Researcher: The binder covers a surface near the start of the target's chain, built from helices and the loop between them. The target is an acetyltransferase from Sphingomonas, and the binder is a 67-residue minibinder.
Target sequence: MATEHWQRTKLRALILRIQGSVFISDRWRRRLLNFAGARIHPTATVRHSCWLDSADIVMGRDAMLNCFARYDGAAQLTFEDGARVSSGVTFTTSTHHHTGDPTRRSSPETINAPITIKAGCWVMTDVTINPGVTIGEGCEIGAQAVVTEDTAPNGLYVNMVGASGTVRARRIKDLPVRRGARPVALVRG
Starting binder sequence: SEEEMEKMIQAAGRLSILQGLLQVVKNFKAGNNLSGDTDKEVTDFIKALEEEIAALIKKLKEMAAKM

Computed backbone of the complex, before any changes:
Amino acid sequence: MATEHWQRTKLRALILRIQGSVFISDRWRRRLLNFAGARIHPTATVRHSCWLDSADIVMGRDAMLNCFARYDGAAQLTFEDGARVSSGVTFTTSTHHHTGDPTRRSSPETINAPITIKAGCWVMTDVTINPGVTIGEGCEIGAQAVVTEDTAPNGLYVNMVGASGTVRARRIKDLPVRRGARPVALVRG
Amino acid sequence: SEEEMEKMIQAAGRLSILQGLLQVVKNFKAGNNLSGDTDKEVTDFIKALEEEIAALIKKLKEMAAKM
């Protein structure tokens, strides 16, 4: 006889496979994910067509995950209040060590580390976020950026080509931090 | 019309998915001795699914009556 844990794992896996369907409303998608173990605030939205390998997801008030996201599920993914993530974003919470061995470059053990998008951030289309990254509050992350390390708050980060030819997100601008500075320019979707 | 057909397809697709999920969740509950808190969570989820399924069935009947 299967144990409650094994059967609950199977049910969770089924929910993660079906939640992304365009036939499922955003309201029911949230309900399904929360039943599977997520902690998604009632005002937060997860859009269709996201590939989620775990329900270890926390979403605060008015947080948004747009369509076609990919989350590998090896550690917790957190969106704080007002964090808005555009379509096609990839969340990688697992990686491997470099072995230095040409016969097997990736280590057999994994490095798992959570990703946090702090309050008010706007993560634009097709951004990739690496394991363990915290995006500081109030940041804008430009489209197609590869975020390999934490960002300090209230910055605009875009891909920049470094001296070695490496492409990754770099802070190019400080953003306004004063409350009352008409944040109506903030995109709510 | 195309719009009416699309609405019917969406409702039917949602009904099919939720009916299948309902059966799986019911089988999970029947096959396990759930703790009090887990039992309530699963029972509440089943009730929510049943309510949505009933609403979808009603919606589909109303749309079919217009054709």
What does each side bring to that surface?

Modeller: The target offers a greasy strip, with Leu11, Leu14, Ile18, Trp28, Leu32 and Phe35 on its helices and Phe23 and Ile24 in the loop. Charged residues border it: Glu4, Arg8, Arg27 and Arg31. The binder lays two helices across this. Its first places Gln10, Ile17, Leu21, Val24, Val25 and Phe28 along the strip, while Arg14 hydrogen-bonds to the backbone of target Phe23. Its second brings Glu41, Val42, Phe45, Ala48, Leu49 and Glu52, and the loop between them adds Asn32 and Leu34. Structures and outcomes here are all computed; nothing has been measured in the laboratory.

Researcher: I'm worried that Phe45 to Tyr with Ala48 to Met might wreck binding. Should I be?

Modeller: Yes, binding is predicted to worsen greatly, so the starting design stays the current lead. Phe45 lies on the second helix against target Leu32 and Phe35, and Ala48 sits against Trp28. With both replacements, the model no longer settles on a trustworthy complex. Tyr adds a polar hydroxyl in a greasy spot, which may be part of the trouble, but the pair can't be separated.

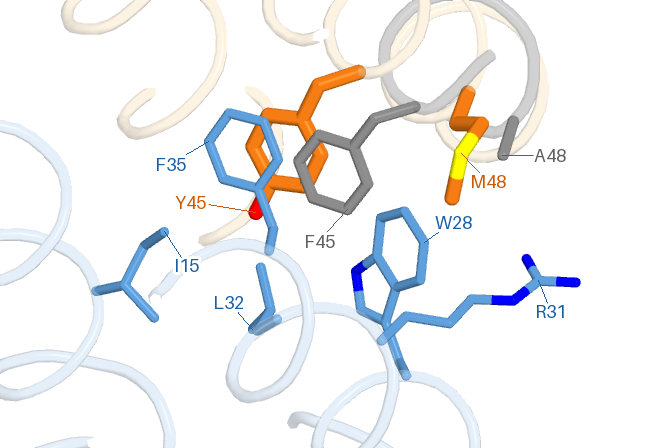
Phe45 to Tyr and Ala48 to Met beside target Trp28, Arg31, Leu32 and Phe35, with the old side chains in gray, the new ones in orange and the target's residues in blue. Dashes in these pictures mark polar contacts in a single prediction; the discussion ignores those that don't recur across predictions.

Researcher: What happens to binding when the binder carries Leu21 to Trp and Glu41 to Tyr?

Modeller: Binding probably deteriorates, and by a lot; the current lead is unchanged. Leu21, on the first helix, touches target Ile18, and Glu41, on the second, lies against Phe35. The variant has no reliable predicted placement, so its new contacts can't be read. Both newcomers are much bulkier than what they replace, and that extra size may be hard to house.

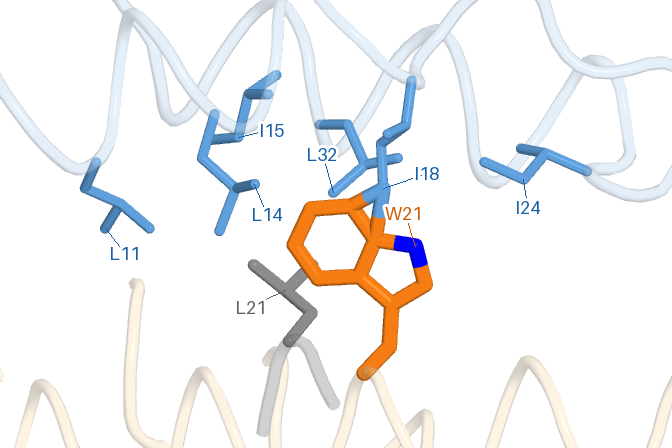
Leu21 to Trp beside target Leu14, Ile15, Ile18 and Leu32.

Researcher: Is Glu41 to Leu together with Phe45 to Met favourable or unfavourable?

Modeller: Unfavourable, strongly so by prediction, and the current lead holds. Glu41 and Phe45 both rest on target Phe35 from the second helix, and Phe45 also reaches Leu32. Leu and Met are greasy, yet the modelled interface becomes uncertain. Met lacks the aromatic ring of Phe, which may matter beside Phe35, though Leu41 could equally be responsible.

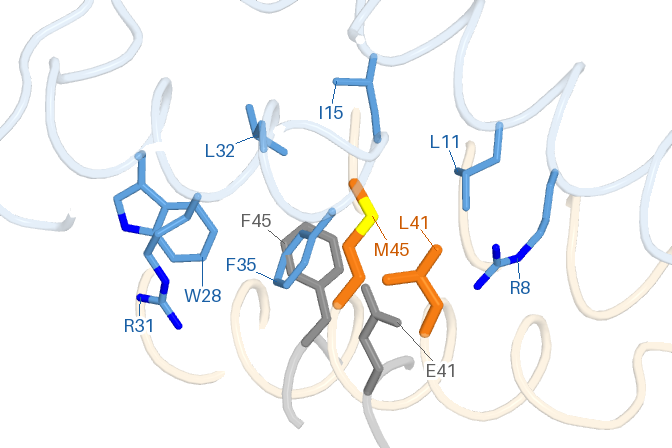
Glu41 to Leu and Phe45 to Met beside target Arg8, Leu32 and Phe35.

Researcher: If you tried Ala11 to Lys and Ala48 to Glu, what outcome would you anticipate?

Modeller: An improvement, by prediction, and this variant becomes the current lead. Residue 11, on the first helix, has no steady contact with the target before or after. Residue 48 changes partners: Ala48 sits against target Trp28, whereas Glu48 forms a salt bridge with Arg31. Opposite charges plausibly explain some of the gain. Elsewhere, the binder's Gln10 gains a hydrogen bond to the backbone of Val22 and Glu41 a salt bridge with Arg8, while Asn32 loses its contacts with Glu4 and Gln7.

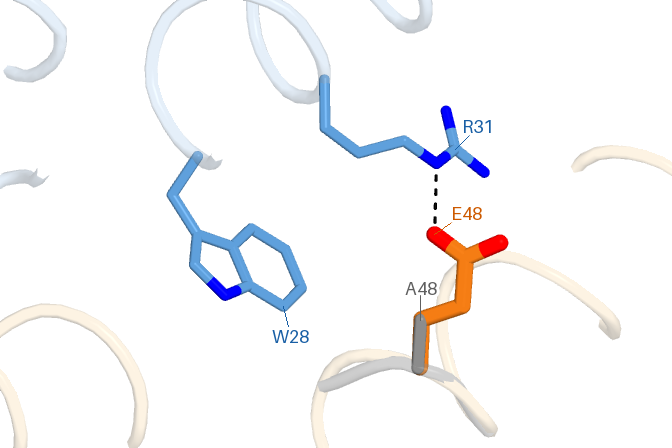
Ala48 to Glu beside target Trp28 and Arg31.

Researcher: Next, Phe45 to Asp and Glu52 to Met. Should I worry about these?

Modeller: Yes, a large loss of binding is predicted, and the current lead stays. Phe45 now touches target Arg31 as well as Leu32 and Phe35. Glu52, further along the same helix, pairs with Arg27 and lies against Trp28. With the replacements, the complex can't be modelled with confidence. Asp puts a charge where a greasy ring was, and Met gives up the charge that faces Arg27; either could hurt.

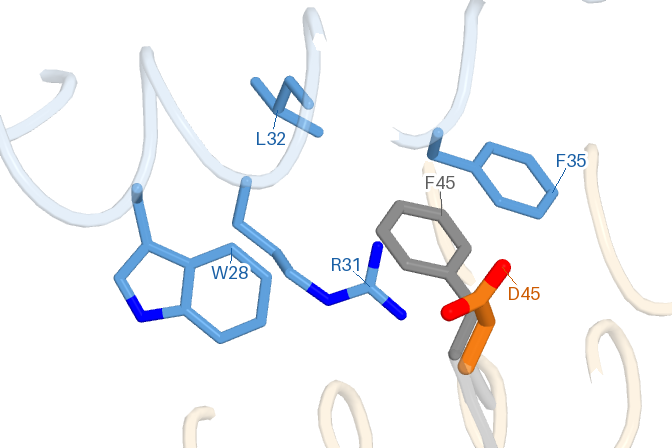
Phe45 to Asp, laid onto the earlier design's pose, beside target Arg31, Leu32 and Phe35.

Researcher: What happens to binding with Phe28 to Val and Glu48 to Tyr?

Modeller: It probably deteriorates sharply, so the current lead is kept. Phe28, near the end of the first helix, covers target Gln7, Arg8 and Leu11, and Glu48 holds its salt bridge with Arg31. The predicted arrangement falls apart when both change. Val is much smaller than Phe and Tyr carries no negative charge, so both sites may lose something, in shares that can't be told.

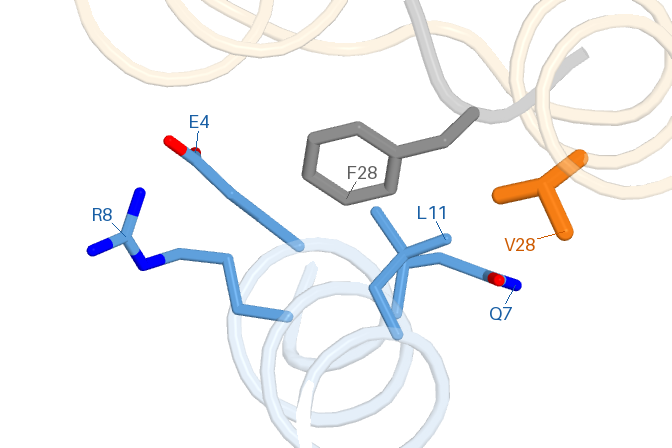
Phe28 to Val beside target Glu4, Gln7, Arg8 and Leu11.

Researcher: Would you call Phe28 to His with Phe45 to Val favourable or unfavourable?

Modeller: Unfavourable, again by a wide predicted margin; the current lead remains. Phe28 serves target Gln7, Arg8 and Leu11 from one helix, and Phe45 serves Arg31, Leu32 and Phe35 from the other. No dependable pose emerges for the variant. His keeps an aromatic ring but is smaller and more polar than Phe, and Val is simply small, so both greasy contacts probably shrink.

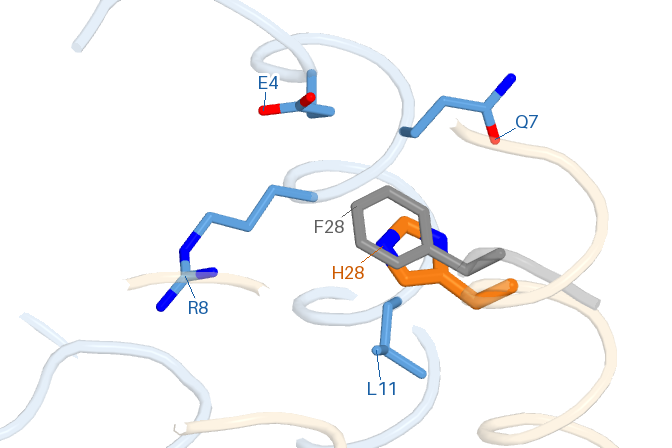
Phe28 to His beside target Gln7, Arg8 and Leu11.

Researcher: What would you anticipate from Leu34 to Ile and Glu52 to Arg?

Modeller: A steep decline in predicted binding, leaving the current lead in place. Leu34, in the loop, touches target Glu4, while Glu52 pairs with Arg27 and rests on Trp28. The replacements leave the modelled complex unresolved. Arg52 would bring positive charge towards the positive Arg27, a likely source of repulsion, whereas Leu to Ile is a mild change in chemistry.

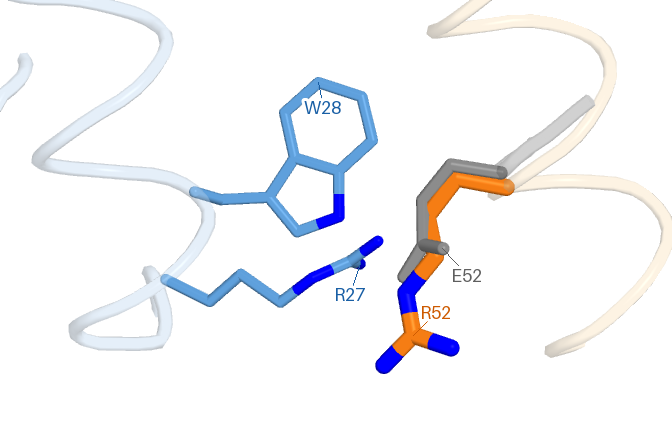
Glu52 to Arg beside target Arg27 and Trp28.

Researcher: Could Asn32 to His plus Leu34 to Asn damage binding?

Modeller: Yes, predicted binding worsens, though not as drastically as in the variants that lose their pose. The current lead stands. Both residues are in the loop between the helices. His32 keeps the contact with target Gln7 and adds one with Glu4, but Asn34 makes only a passing contact with Glu4, where Leu34 sits firmly. Asn is more polar and less greasy than Leu, so the weakened contact may outweigh the one gained.

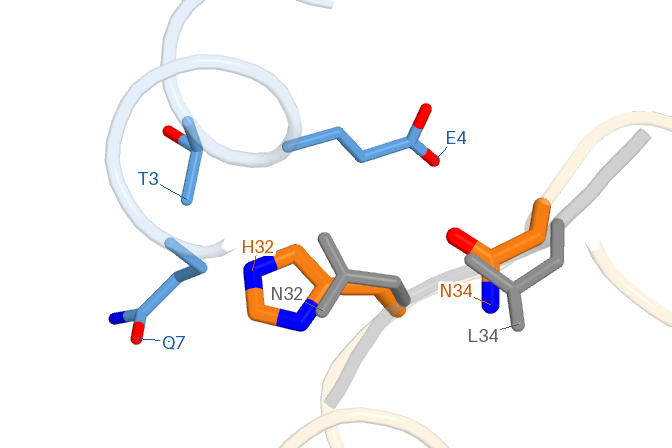
Asn32 to His and Leu34 to Asn beside target Glu4 and Gln7.

Researcher: What happens to binding with Thr38 to Ser and Asp39 to Lys?

Modeller: Binding probably improves, and this variant is the new current lead. Both positions are early in the second helix. Thr38 has only a marginal contact with target Glu4 and Arg8; Ser38 hydrogen-bonds to Arg8. Residue 39 makes no steady contact either way. Also in the model, Ile17 gains Ile18, and Phe28 and Asn32 each gain Glu4. The new hydrogen bond may help, but what Lys39 contributes is unclear.

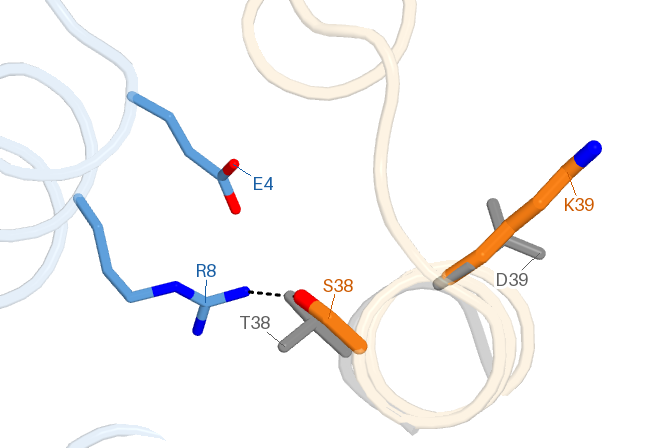
Thr38 to Ser and Asp39 to Lys beside target Glu4 and Arg8.

Researcher: Leu34 to Pro and Glu48 to Leu: favourable or unfavourable?

Modeller: Unfavourable; a plain loss is predicted and the current lead is retained. Pro34 drops the loop's contact with target Glu4. Leu48 rests on Trp28 but gives up the salt bridge with Arg31, a loss that greasy contact may not repay. Asn32 gains contact with Gln7, while Ile17 loses Ile18 and Glu52 loses a hydrogen bond to Trp28. Which replacement costs more is unknown.

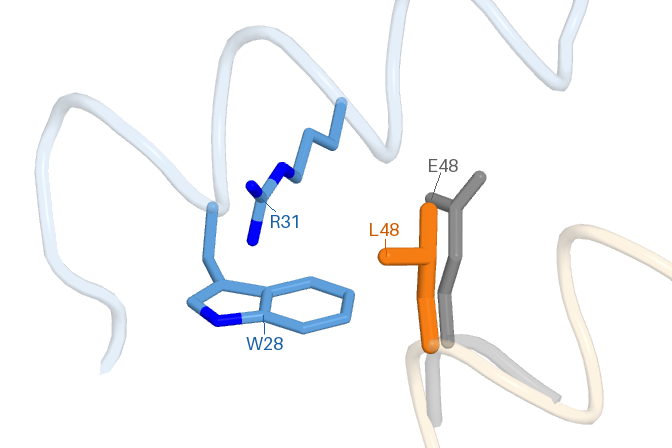
Glu48 to Leu beside target Trp28 and Arg31.

Researcher: If the binder carried Phe28 to Gln and Glu52 to Arg, what would you anticipate?

Modeller: A severe decline, by prediction, so the current lead does not change. Phe28 now covers target Glu4, Gln7, Arg8 and Leu11, and Glu52 both hydrogen-bonds to Trp28 and packs against it. The variant yields no pose worth trusting. Gln is polar and has no ring to cover Leu11, and Arg52 again brings positive charge near Arg27; the damage can't be divided between them.

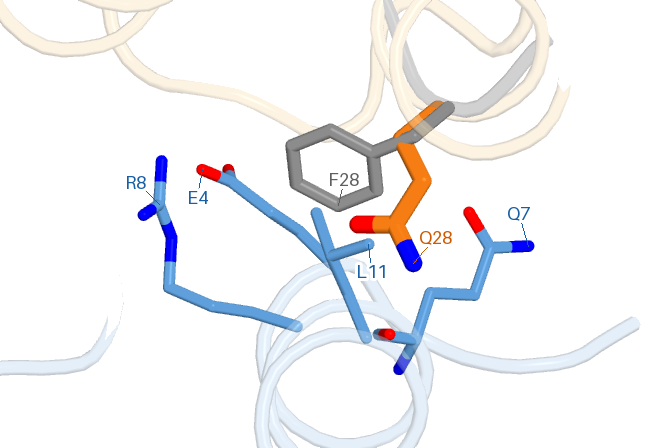
Phe28 to Gln, laid onto the earlier design's pose, beside target Glu4, Gln7, Arg8 and Leu11.

Researcher: I'm wondering whether Val42 to Met and Glu52 to Val would harm binding. Would they?

Modeller: Yes, considerably, according to the predictions, and the current lead persists. Val42 sits against target Phe35 on the second helix, and Glu52 engages Trp28. The model can't place the altered binder convincingly. Val52 has no charge or hydrogen-bonding group in its side chain, so it can't replace what Glu52 offers. Met42 is longer than Val, but its own effect is hidden by the pairing.

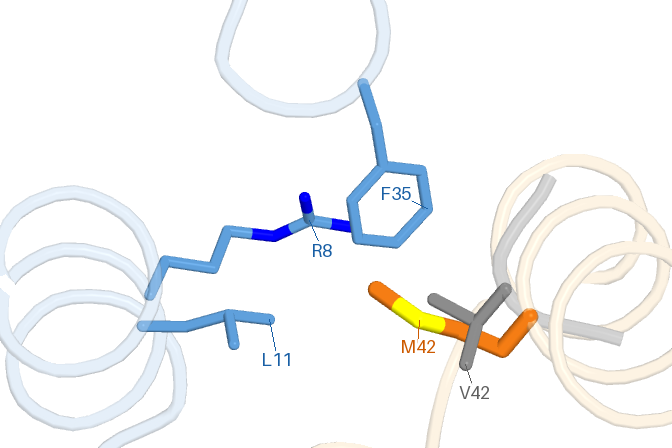
Val42 to Met beside target Arg8, Leu11 and Phe35.

Researcher: What becomes of binding with Gln10 to Val and Leu21 to Ile?

Modeller: It probably deteriorates badly; the current lead is untouched. Here the contacts don't explain the result. Val10 still lies against target Phe23, and Ile21 keeps Ile18 while adding Leu32. Phe45 and Glu48 even gain contact with Trp28. The only listed loss is Ile17's contact with Ile18, which looks too small to account for so large a drop.

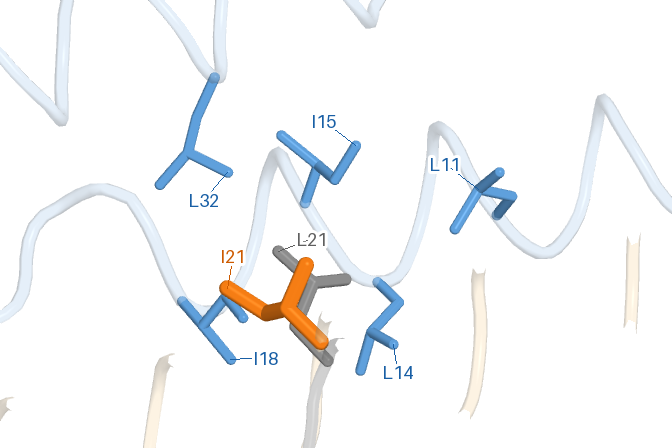
Leu21 to Ile beside target Leu14, Ile18 and Leu32.

Researcher: State whether Arg14 to Met with Gly20 to Pro is favourable or unfavourable.

Modeller: Favourable, by prediction, and it becomes the current lead. Both positions are on the first helix. Arg14 hydrogen-bonds to the backbone of target Phe23; Met14 gives that up and packs against Trp28 instead. A flexible, greasy side chain plausibly suits that large aromatic surface. Glu48 also gains contact with Trp28. Residue 20 has no steady contact before or after, so Pro20's share is unknown.

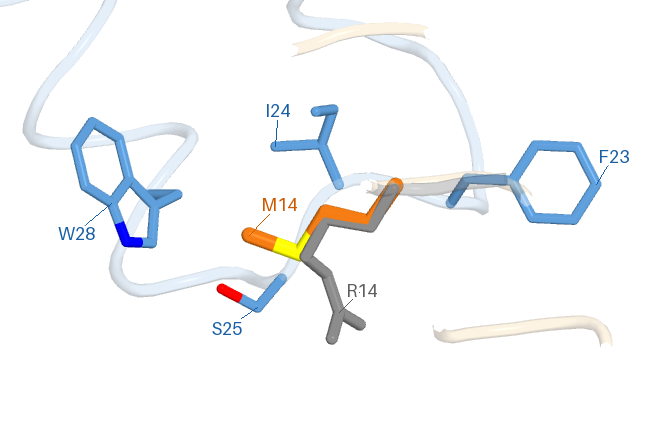
Arg14 to Met beside target Phe23, Ile24 and Trp28.

Researcher: And Gln10 to Val with Gly13 to Leu: what outcome would you anticipate?

Modeller: A decline in predicted binding, with the current lead kept. Gln10 hydrogen-bonds to the backbone of target Val22 and Phe23 and packs on Phe23. Val10 can't form those bonds through its side chain and has only a faint contact with Phe23. Leu13 does settle on Phe23, where Gly13 hardly reaches, but that may not compensate. Ile17 loses Phe23 and Phe45 loses Arg31 as well.

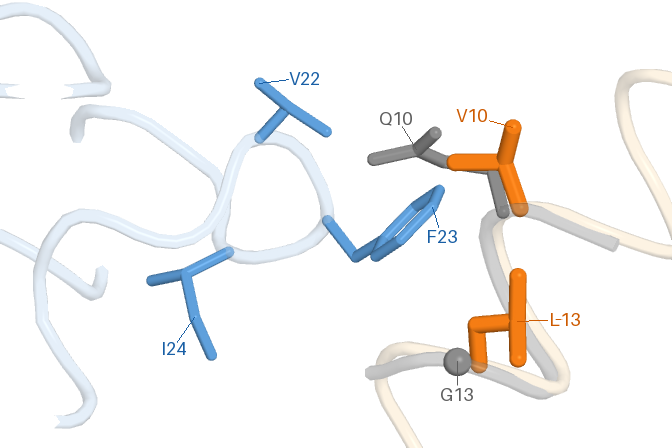
Gln10 to Val and Gly13 to Leu beside target Val22, Phe23 and Ile24.

Researcher: Which design comes out on top, then?

Modeller: The variant with Met14 and Pro20, which also carries Lys11, Ser38, Lys39 and Glu48 from the earlier leads. It is predicted to bind far better than the starting design, and its modelled interface is confident.
Best design sequence: SEEEMEKMIQKAGMLSILQPLLQVVKNFKAGNNLSGDSKKEVTDFIKELEEEIAALIKKLKEMAAKM

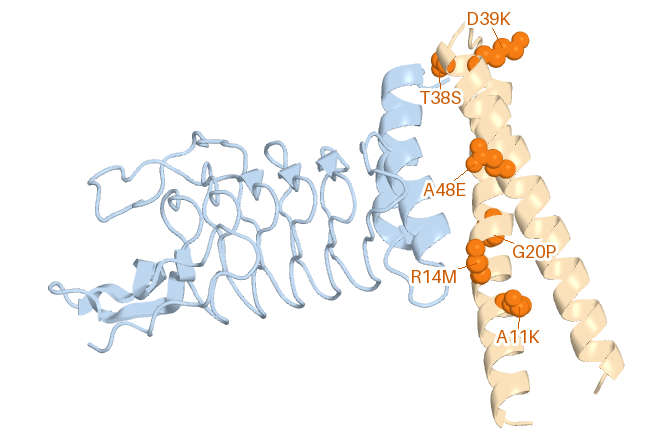
The whole complex, with the target in pale blue, the binder in pale orange and the side chains that differ from the start as orange spheres.

Researcher: What does this target want from a binder?

Modeller: The predictions favor a greasy core with well-placed charge at its edge. Phe28 and Phe45 look like anchors: the first covers target Leu11 and its neighbours, the second Leu32 and Phe35. Smaller, polar or non-aromatic stand-ins all fare much worse, though always alongside another replacement. Leu21 and Val42 are also best left as they are, with the same caution. Met14 appears to suit Trp28.

Acids belong opposite the target's arginines: Glu41 by Arg8, Glu48 by Arg31 and Glu52 by Arg27. Every variant that removes one of them is predicted to lose, and Arg at 52 risks repulsion. Polar side chains earn a place where they hydrogen-bond, as Gln10 does with the Phe23 loop and Ser38 with Arg8. In the connecting loop, Leu34 is favored over Ile, Asn or Pro.

Avoid trimming the two Phe anchors, removing the acids, or trading Gln10 for Val. Lys11, Pro20 and Lys39 arrive with improvements but touch nothing steadily, so their value remains open.